Designing a minibinder against a Lichenicola SCP2 domain

The site on this SCP2 sterol-binding domain-containing protein from Lichenicola mixes oily and aromatic side chains with polar groups and lysines. A binder has to cover the nonpolar surface while leaving the polar groups access to water or to a suitable partner. All structures and binding effects here are computed rather than measured, and they may be mistaken.

Target sequence: MSETQEIIEAIKEKSQLLSTLGHRVRIDLKDAGSILIDATEPDVAVTEADEDTEAETIITLSSENMQKLLSGKLNAMWAYTLGQLKIEGSQGVALKLSSLLKD

Starting binder, 86 residues: SNLTPEEVLRRVFSLLKRIARMVLEGSKDLEEFRRTIRELLRLAKEYGRQVGDPRFAANVVIQSIKYLAKNDLGILRVLEEVVREQ

The predicted pose of the binder on its target:
């Protein structure tokens, strides 16, 4: 299983919480693939994507840092503040997503 | 208020950068930290109200500061005092 697919599965475990996000977010893993989280419909979709997949908000980080975020070893607010995570689009949507992924 | 949610959040991040400097560089000015935290929580609560997330200040901002300052009892005490003022 690819590192990208492992991260997709970890995010899918949070699908019930993600239903409140209400936005499309693309996550670009700098050393791996891209992931689309589409929470614009009640059934949240978490799928493999590419850098051409349209999303209002794009979060860019390493797969290692993404794993740390999912496991609670890296705080998303500090990762963005300190430059380990880049946000294009809505900072608020990105923070809401990170909050939902933490639990 | 005449600030958009994104403008409010930008200011939240600016204050977070200042807090990171105080905590990570070993600042001893607890009064500057107290003033910074008061303004940060005010803005974080305003952001939460604007976007319909009333727990933003508690669940995102305060928890993030507790994590950053987990080994600094002086900073944690000041944070607790400011939170109680709310």

The binder meets the target through its helices 1 and 3. Each trial modifies the working design, the best one so far, and is compared with it.

Trial 1. L9M+F13W+L16E changes helix 1, where Leu9 touches target Gln91 and Leu95, Phe13 lies against target Met77, Tyr80, Gln91 and Leu95, and Leu16 meets target Met77 and Trp78. The predicted effect on binding is negative. Met9 only grazes the target, Trp13 loses Gln91, and Glu16 loses Trp78. Poorer fit and a charge beside target Met77 may both contribute.

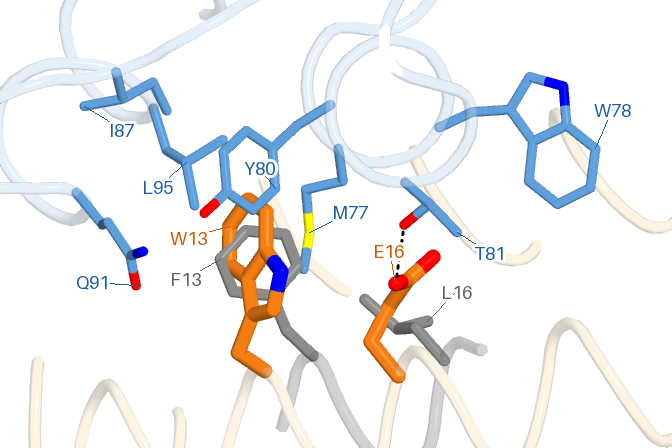
F13W and L16E near target Met77, Trp78, Tyr80 and Leu95, with old side chains gray, new ones orange and target residues blue. Throughout, dashed lines are the polar contacts of just the one model drawn; the text goes by what most predictions agree on, which may be fewer bonds.

Trial 2. E6Q+A20W+S64Y replaces Glu6, hydrogen-bonded to target Ser90; Ala20, against target Trp78; and Ser64 in helix 3, which nestles by target Met77 and Trp78 and hydrogen-bonds to Asn75. When these are introduced, the modelled complex is far weaker. No reliable binding arrangement emerges, perhaps because large rings cannot fit where small residues approach the target closely.

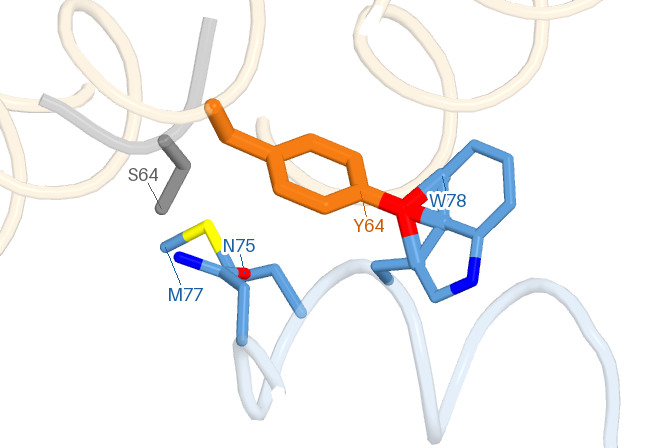
S64Y with target Asn75, Met77 and Trp78.

Trial 3. L9A+F13Y+L68R revisits Leu9 and Phe13, both touching target Gln91 and Leu95, and changes Leu68 in helix 3, against target Trp78. The calculations indicate that the set disfavors complex formation. The binder's placement becomes uncertain. Plausibly, trimming one nonpolar side chain and making others more polar costs hydrophobic contact.

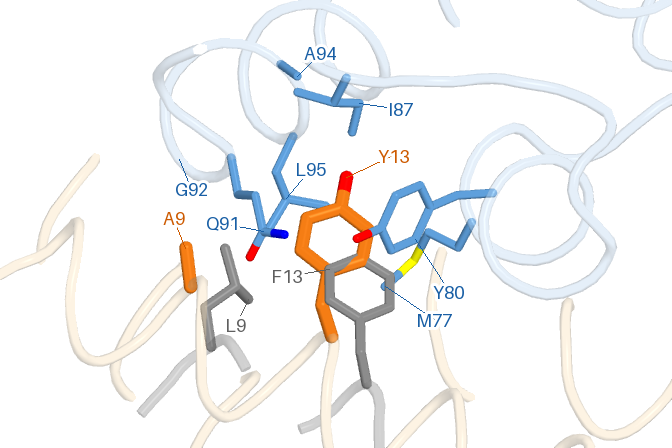
F13Y and L9A near target Met77, Tyr80, Gln91 and Leu95.

Trial 4. F13M+L68M puts methionine in place of Phe13, beside target Met77 and Tyr80, and Leu68, beside target Trp78. The pair is predicted to strengthen binding greatly and enters the working design. Met13 keeps the old partners, Met68 also reaches target Met77, and the binder shifts, bringing its Leu24 onto target Trp78. Flexible nonpolar chains may mould to this surface, though neither substitution is tested alone.

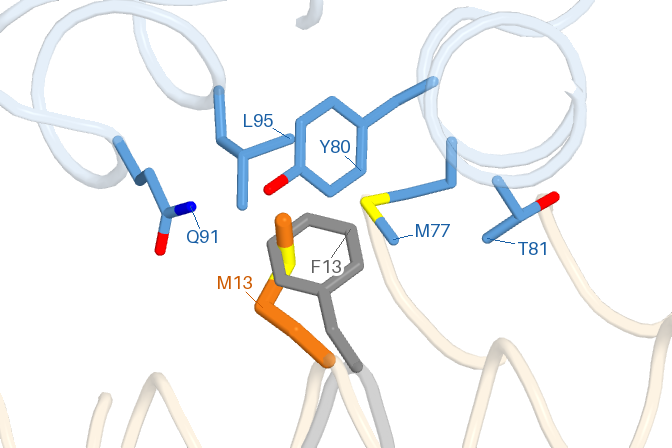
F13M among target Met77, Tyr80, Gln91 and Leu95.

Trial 5. P5E+M13F+Q63D changes Pro5 in helix 1, which has no stable contact; Met13, by target Met77 and Tyr80; and Gln63 in helix 3, which brushes target Asn75. The computed effect on binding is positive, and all three carry forward. Glu5 forms a salt bridge with target Lys96, Asp63 forms another with target Lys102, and the restored Phe13 adds target Ile87. Charge pairing and fuller nonpolar contact could each help.

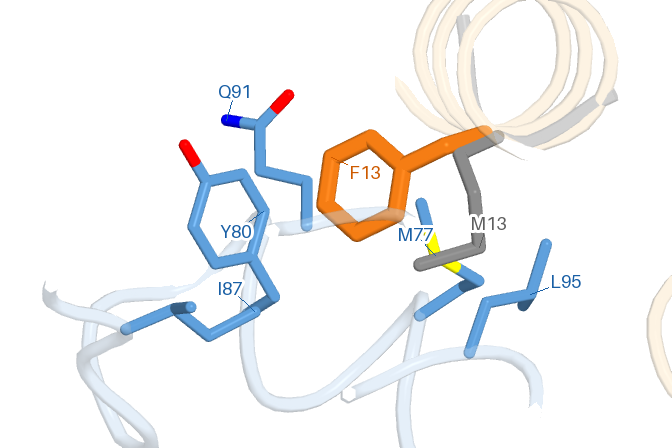
M13F with target Met77, Tyr80, Ile87 and Leu95, the old binder overlaid on the new pose.

Trial 6. A20V+M68Q alters Ala20, against target Trp78 and Thr81, and Met68, against target Met77 and Trp78. With these in place, the predicted complex is much weaker. Val20 adds target Leu82, while Gln68 hydrogen-bonds to target Trp78 but loses Met77. The binder moves and its Glu5 salt bridge breaks. Extra bulk at 20 or polarity at 68 may disturb the seating.

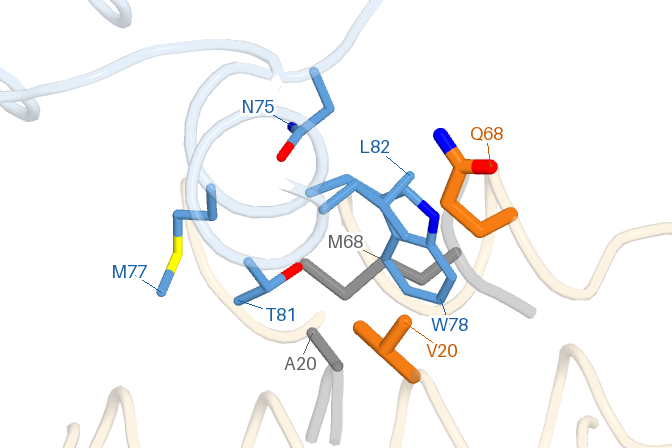
A20V and M68Q near target Met77, Trp78, Thr81 and Leu82.

Trial 7. R55E+Y67A changes helix 3, where Arg55 skims target Asp103 and Tyr67 covers target Lys73, Leu74, Asn75 and Trp78, hydrogen-bonding to the Lys73 backbone. The modelling indicates that the pair disfavors association. Glu55 finds no lasting partner, Ala67 retains only target Asn75, and the binder shifts. Losing tyrosine's ring and hydroxyl is the likelier cause.

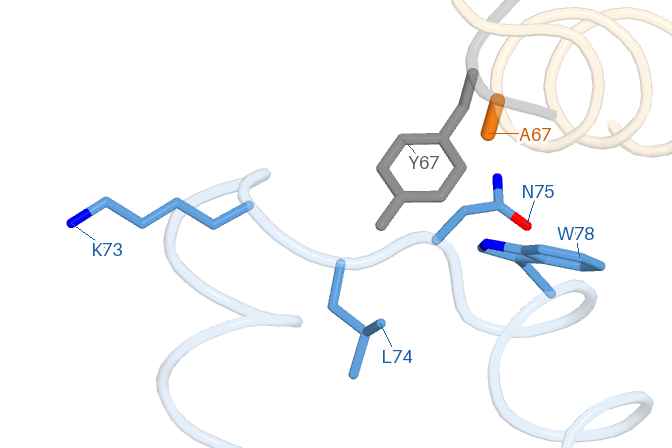
Y67A with target Lys73, Leu74, Asn75 and Trp78.

Trial 8. R10E+S14Q+I62M replaces Arg10, in glancing contact with target Gly92, and Ser14 and Ile62, neither steadily touching the target. The set is expected to weaken binding greatly. Glu10 brushes target Gln91, the others remain unengaged, and a shift breaks binder Glu5's bridge to target Lys96. The substituted residues' own contacts do not explain so large a loss.

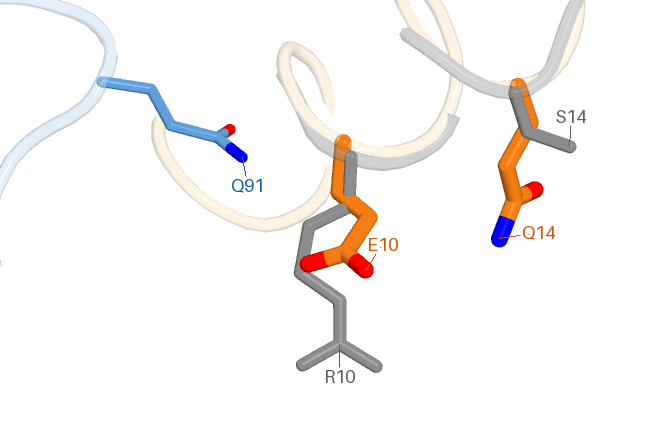
R10E and S14Q near target Gln91, the old binder overlaid on the new pose.

Trial 9. L9S+D53K+D63M changes Leu9, now against target Gly92 and Lys96; loop residue Asp53, grazing target Ser99; and Asp63, paired with target Lys102. The predicted effect is strongly negative. The complex has no dependable geometry. Removing a nonpolar contact and a salt bridge while adding positive charge near target lysines could account for this.

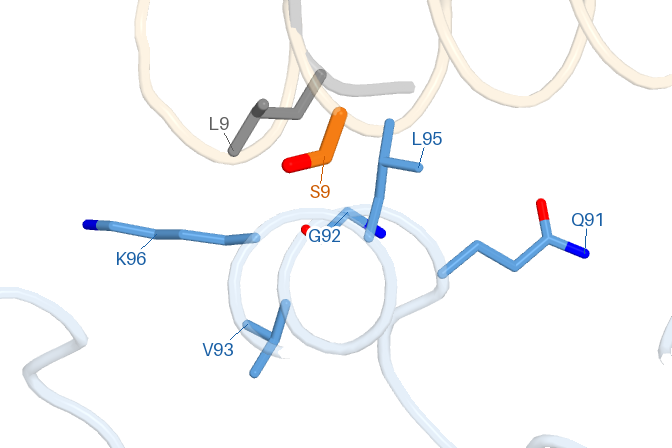
L9S near target Gly92, Leu95 and Lys96, the variant overlaid on the earlier pose.

Trial 10. F13D+R55M+V60T replaces Phe13, amid target Met77, Tyr80, Ile87 and Leu95; Arg55, near target Asp103; and Val60, against target Leu95 and Ser99. Once these are introduced, the computed complex is far weaker. The binder cannot be placed with assurance. Asp13 is the main suspect, since burying a carboxylate among nonpolar groups is costly.

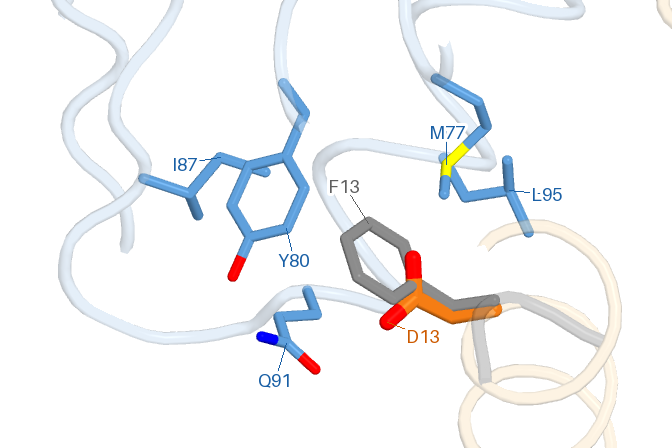
F13D among target Met77, Tyr80, Ile87 and Leu95, the variant overlaid on the earlier pose.

Trial 11. L9Y+F13L+Y67D alters Leu9 by target Gly92, Phe13 by target Tyr80, and Tyr67 along the target's Lys73–Asn75 loop. The calculations indicate that this strongly disfavors complex formation. No trustworthy arrangement results. Both original rings are gone, and Tyr9 may crowd its neighbors, but these effects cannot be separated.

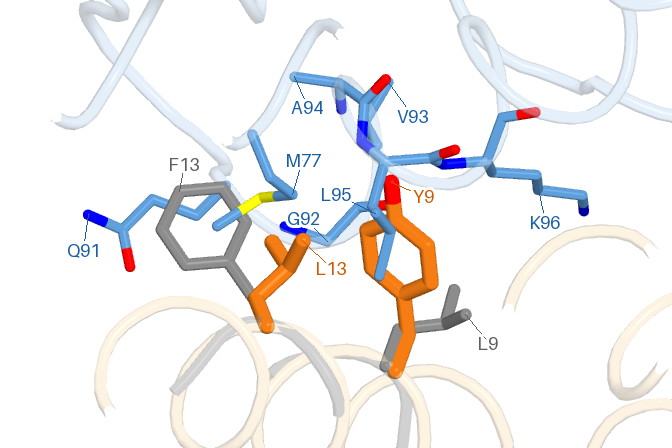
F13L and L9Y near target Met77, Gly92, Leu95 and Lys96, the variant overlaid on the earlier pose.

Trial 12. E5P+S64T changes Glu5, paired with target Lys96, and Ser64, hydrogen-bonded to target Asn75. The pair is predicted to weaken binding substantially. Pro5 has no lasting contact; Thr64 keeps the hydrogen bond and also presses on target Met77 and Trp78 as the binder shifts. The lost salt bridge, crowding by the added methyl, or both may be responsible.

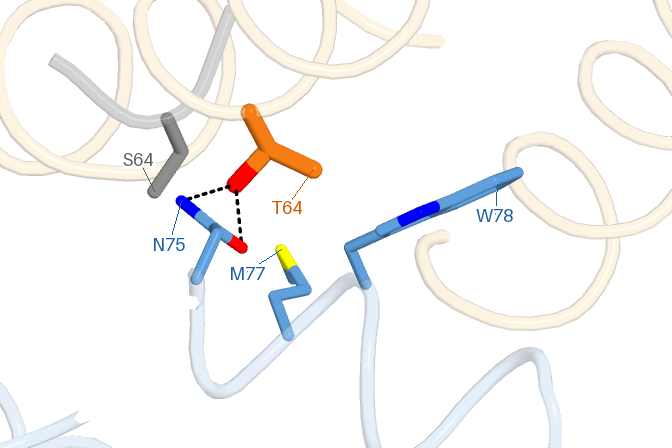
S64T with target Asn75, Met77 and Trp78.

Trial 13. F13L+L16I+L24T modifies helix 1 at Phe13, in the target's Met77–Tyr80–Leu95 patch; Leu16, on target Met77; and Leu24, on target Trp78, Thr81 and Leu82. The modelled effect on binding is strongly negative. Ile16 keeps its partner, but Leu13 retains only target Gln91 and Thr24 only target Trp78. These shorter side chains probably leave nonpolar surface uncovered.

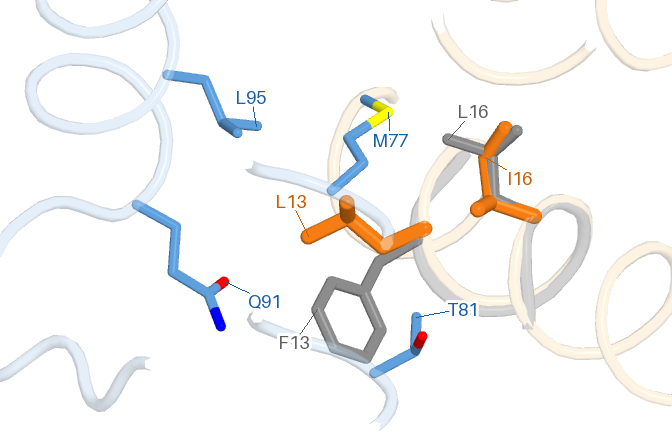
F13L and L16I near target Met77, Gln91 and Leu95, the old binder overlaid on the new pose.

Trial 14. L16K+D53K+Y67R replaces Leu16, on target Met77; Asp53, near target Ser99; and Tyr67, on target Lys73 and Trp78. With these added, the expected complex is much weaker. Its geometry is unresolved. The new positive charges may repel target lysines, and Lys16 would face a nonpolar neighbor.

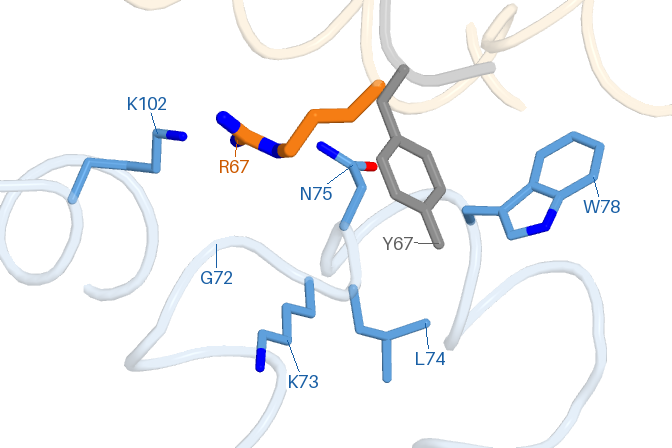
Y67R near target Lys73, Asn75, Trp78 and Lys102, the variant overlaid on the earlier pose.

Trial 15. S14Q+K17V+I75L changes Lys17 in helix 1, touching target Tyr80, along with binder Ser14 and Ile75 (helix 4), both without stable target contacts. The calculations indicate that the set favors complex formation, and it joins the working design. Gln14 hydrogen-bonds to target Gln91, Val17 meets target Met77 and Tyr80, and Leu75 stays unengaged. Valine plausibly suits this nonpolar patch. Gln14 made no such bond in trial 8, so its contribution may depend on context.

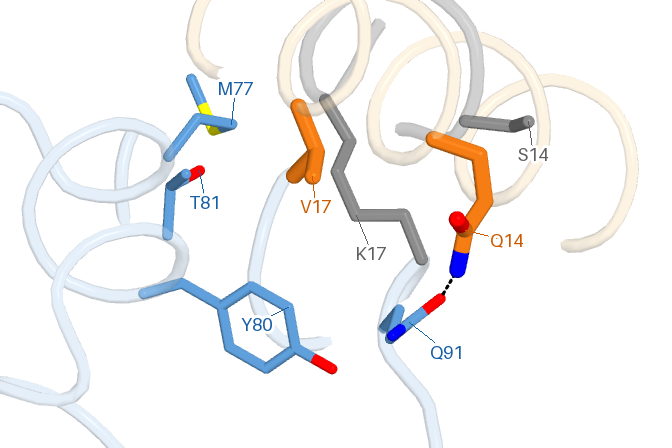
K17V and S14Q with target Met77, Tyr80, Thr81 and Gln91.

Trial 16. E5Y+V12A+L16D replaces Glu5, paired with target Lys96; Val12, on target Leu95; and Leu16, on target Met77. These substitutions are predicted to weaken binding greatly. No convincing complex is obtained, probably because charge pairing and nonpolar contact are lost together.

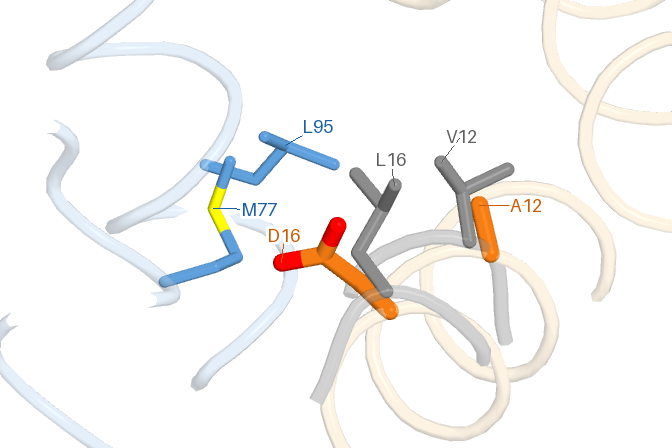
L16D and V12A near target Met77 and Leu95, the variant overlaid on the earlier pose.

Trial 17. V12I+F13Y+Q14S alters Val12, on target Leu95; Phe13, in the patch around target Tyr80; and Gln14, bonded to target Gln91. The computed effect is strongly negative. Ile12 and Ser14 lose their contacts, and binder Val17 leaves target Met77. Tyr13 keeps phenylalanine's partners, though its hydroxyl may be awkward to bury.

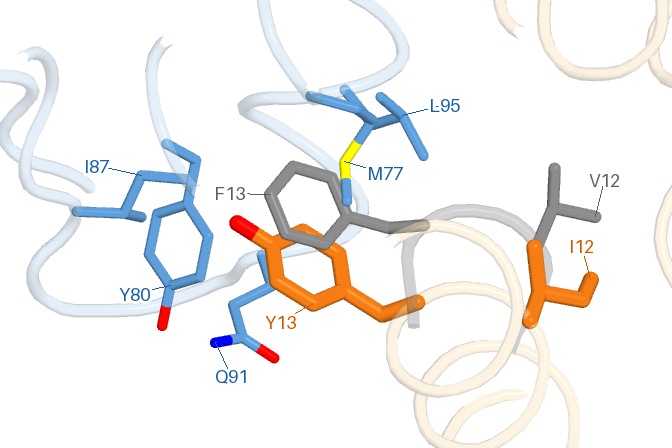
F13Y and V12I among target Met77, Tyr80, Ile87 and Leu95.

The best design comes from trial 15 and carries P5E+S14Q+K17V+Q63D+L68M+I75L. It is predicted to bind far better than the start, with a confidently modelled interface.

Final sequence: SNLTEEEVLRRVFQLLVRIARMVLEGSKDLEEFRRTIRELLRLAKEYGRQVGDPRFAANVVIDSIKYMAKNDLGLLRVLEEVVREQ

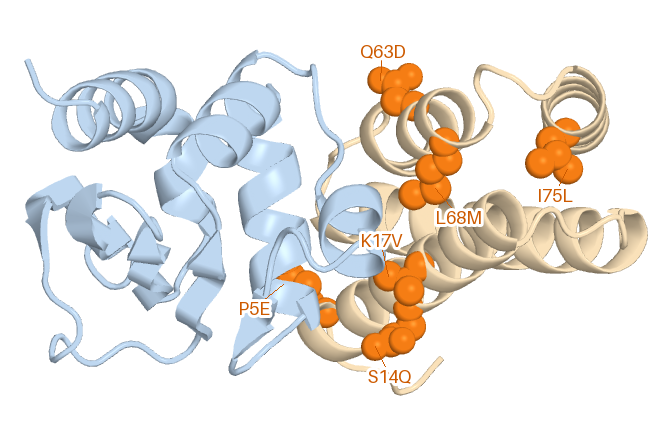
The final complex, target pale blue and binder pale orange, with side chains that differ from the start as orange spheres.

The predictions favor a nonpolar center with polar partners at its edges, although grouped substitutions leave individual contributions uncertain. Binder Phe13 covers target Met77, Tyr80, Ile87 and Leu95, supported by Leu9, Val12, Leu16 and Val17; methionine also serves at 13. Target Trp78 is enclosed by binder Ala20, Leu24, Met68 and Tyr67, whose hydroxyl can bond to the target backbone. At the edges, the models favor acidic binder residues at 5 and 63 opposite target Lys96 and Lys102, and hydrogen bonds from binder Gln14 and Ser64 to target Gln91 and Asn75. They argue against charges at binder positions 13, 16 and 68, added bulk at 20 and 64, losing the ring at 67, and extra positive charge facing the target's lysines.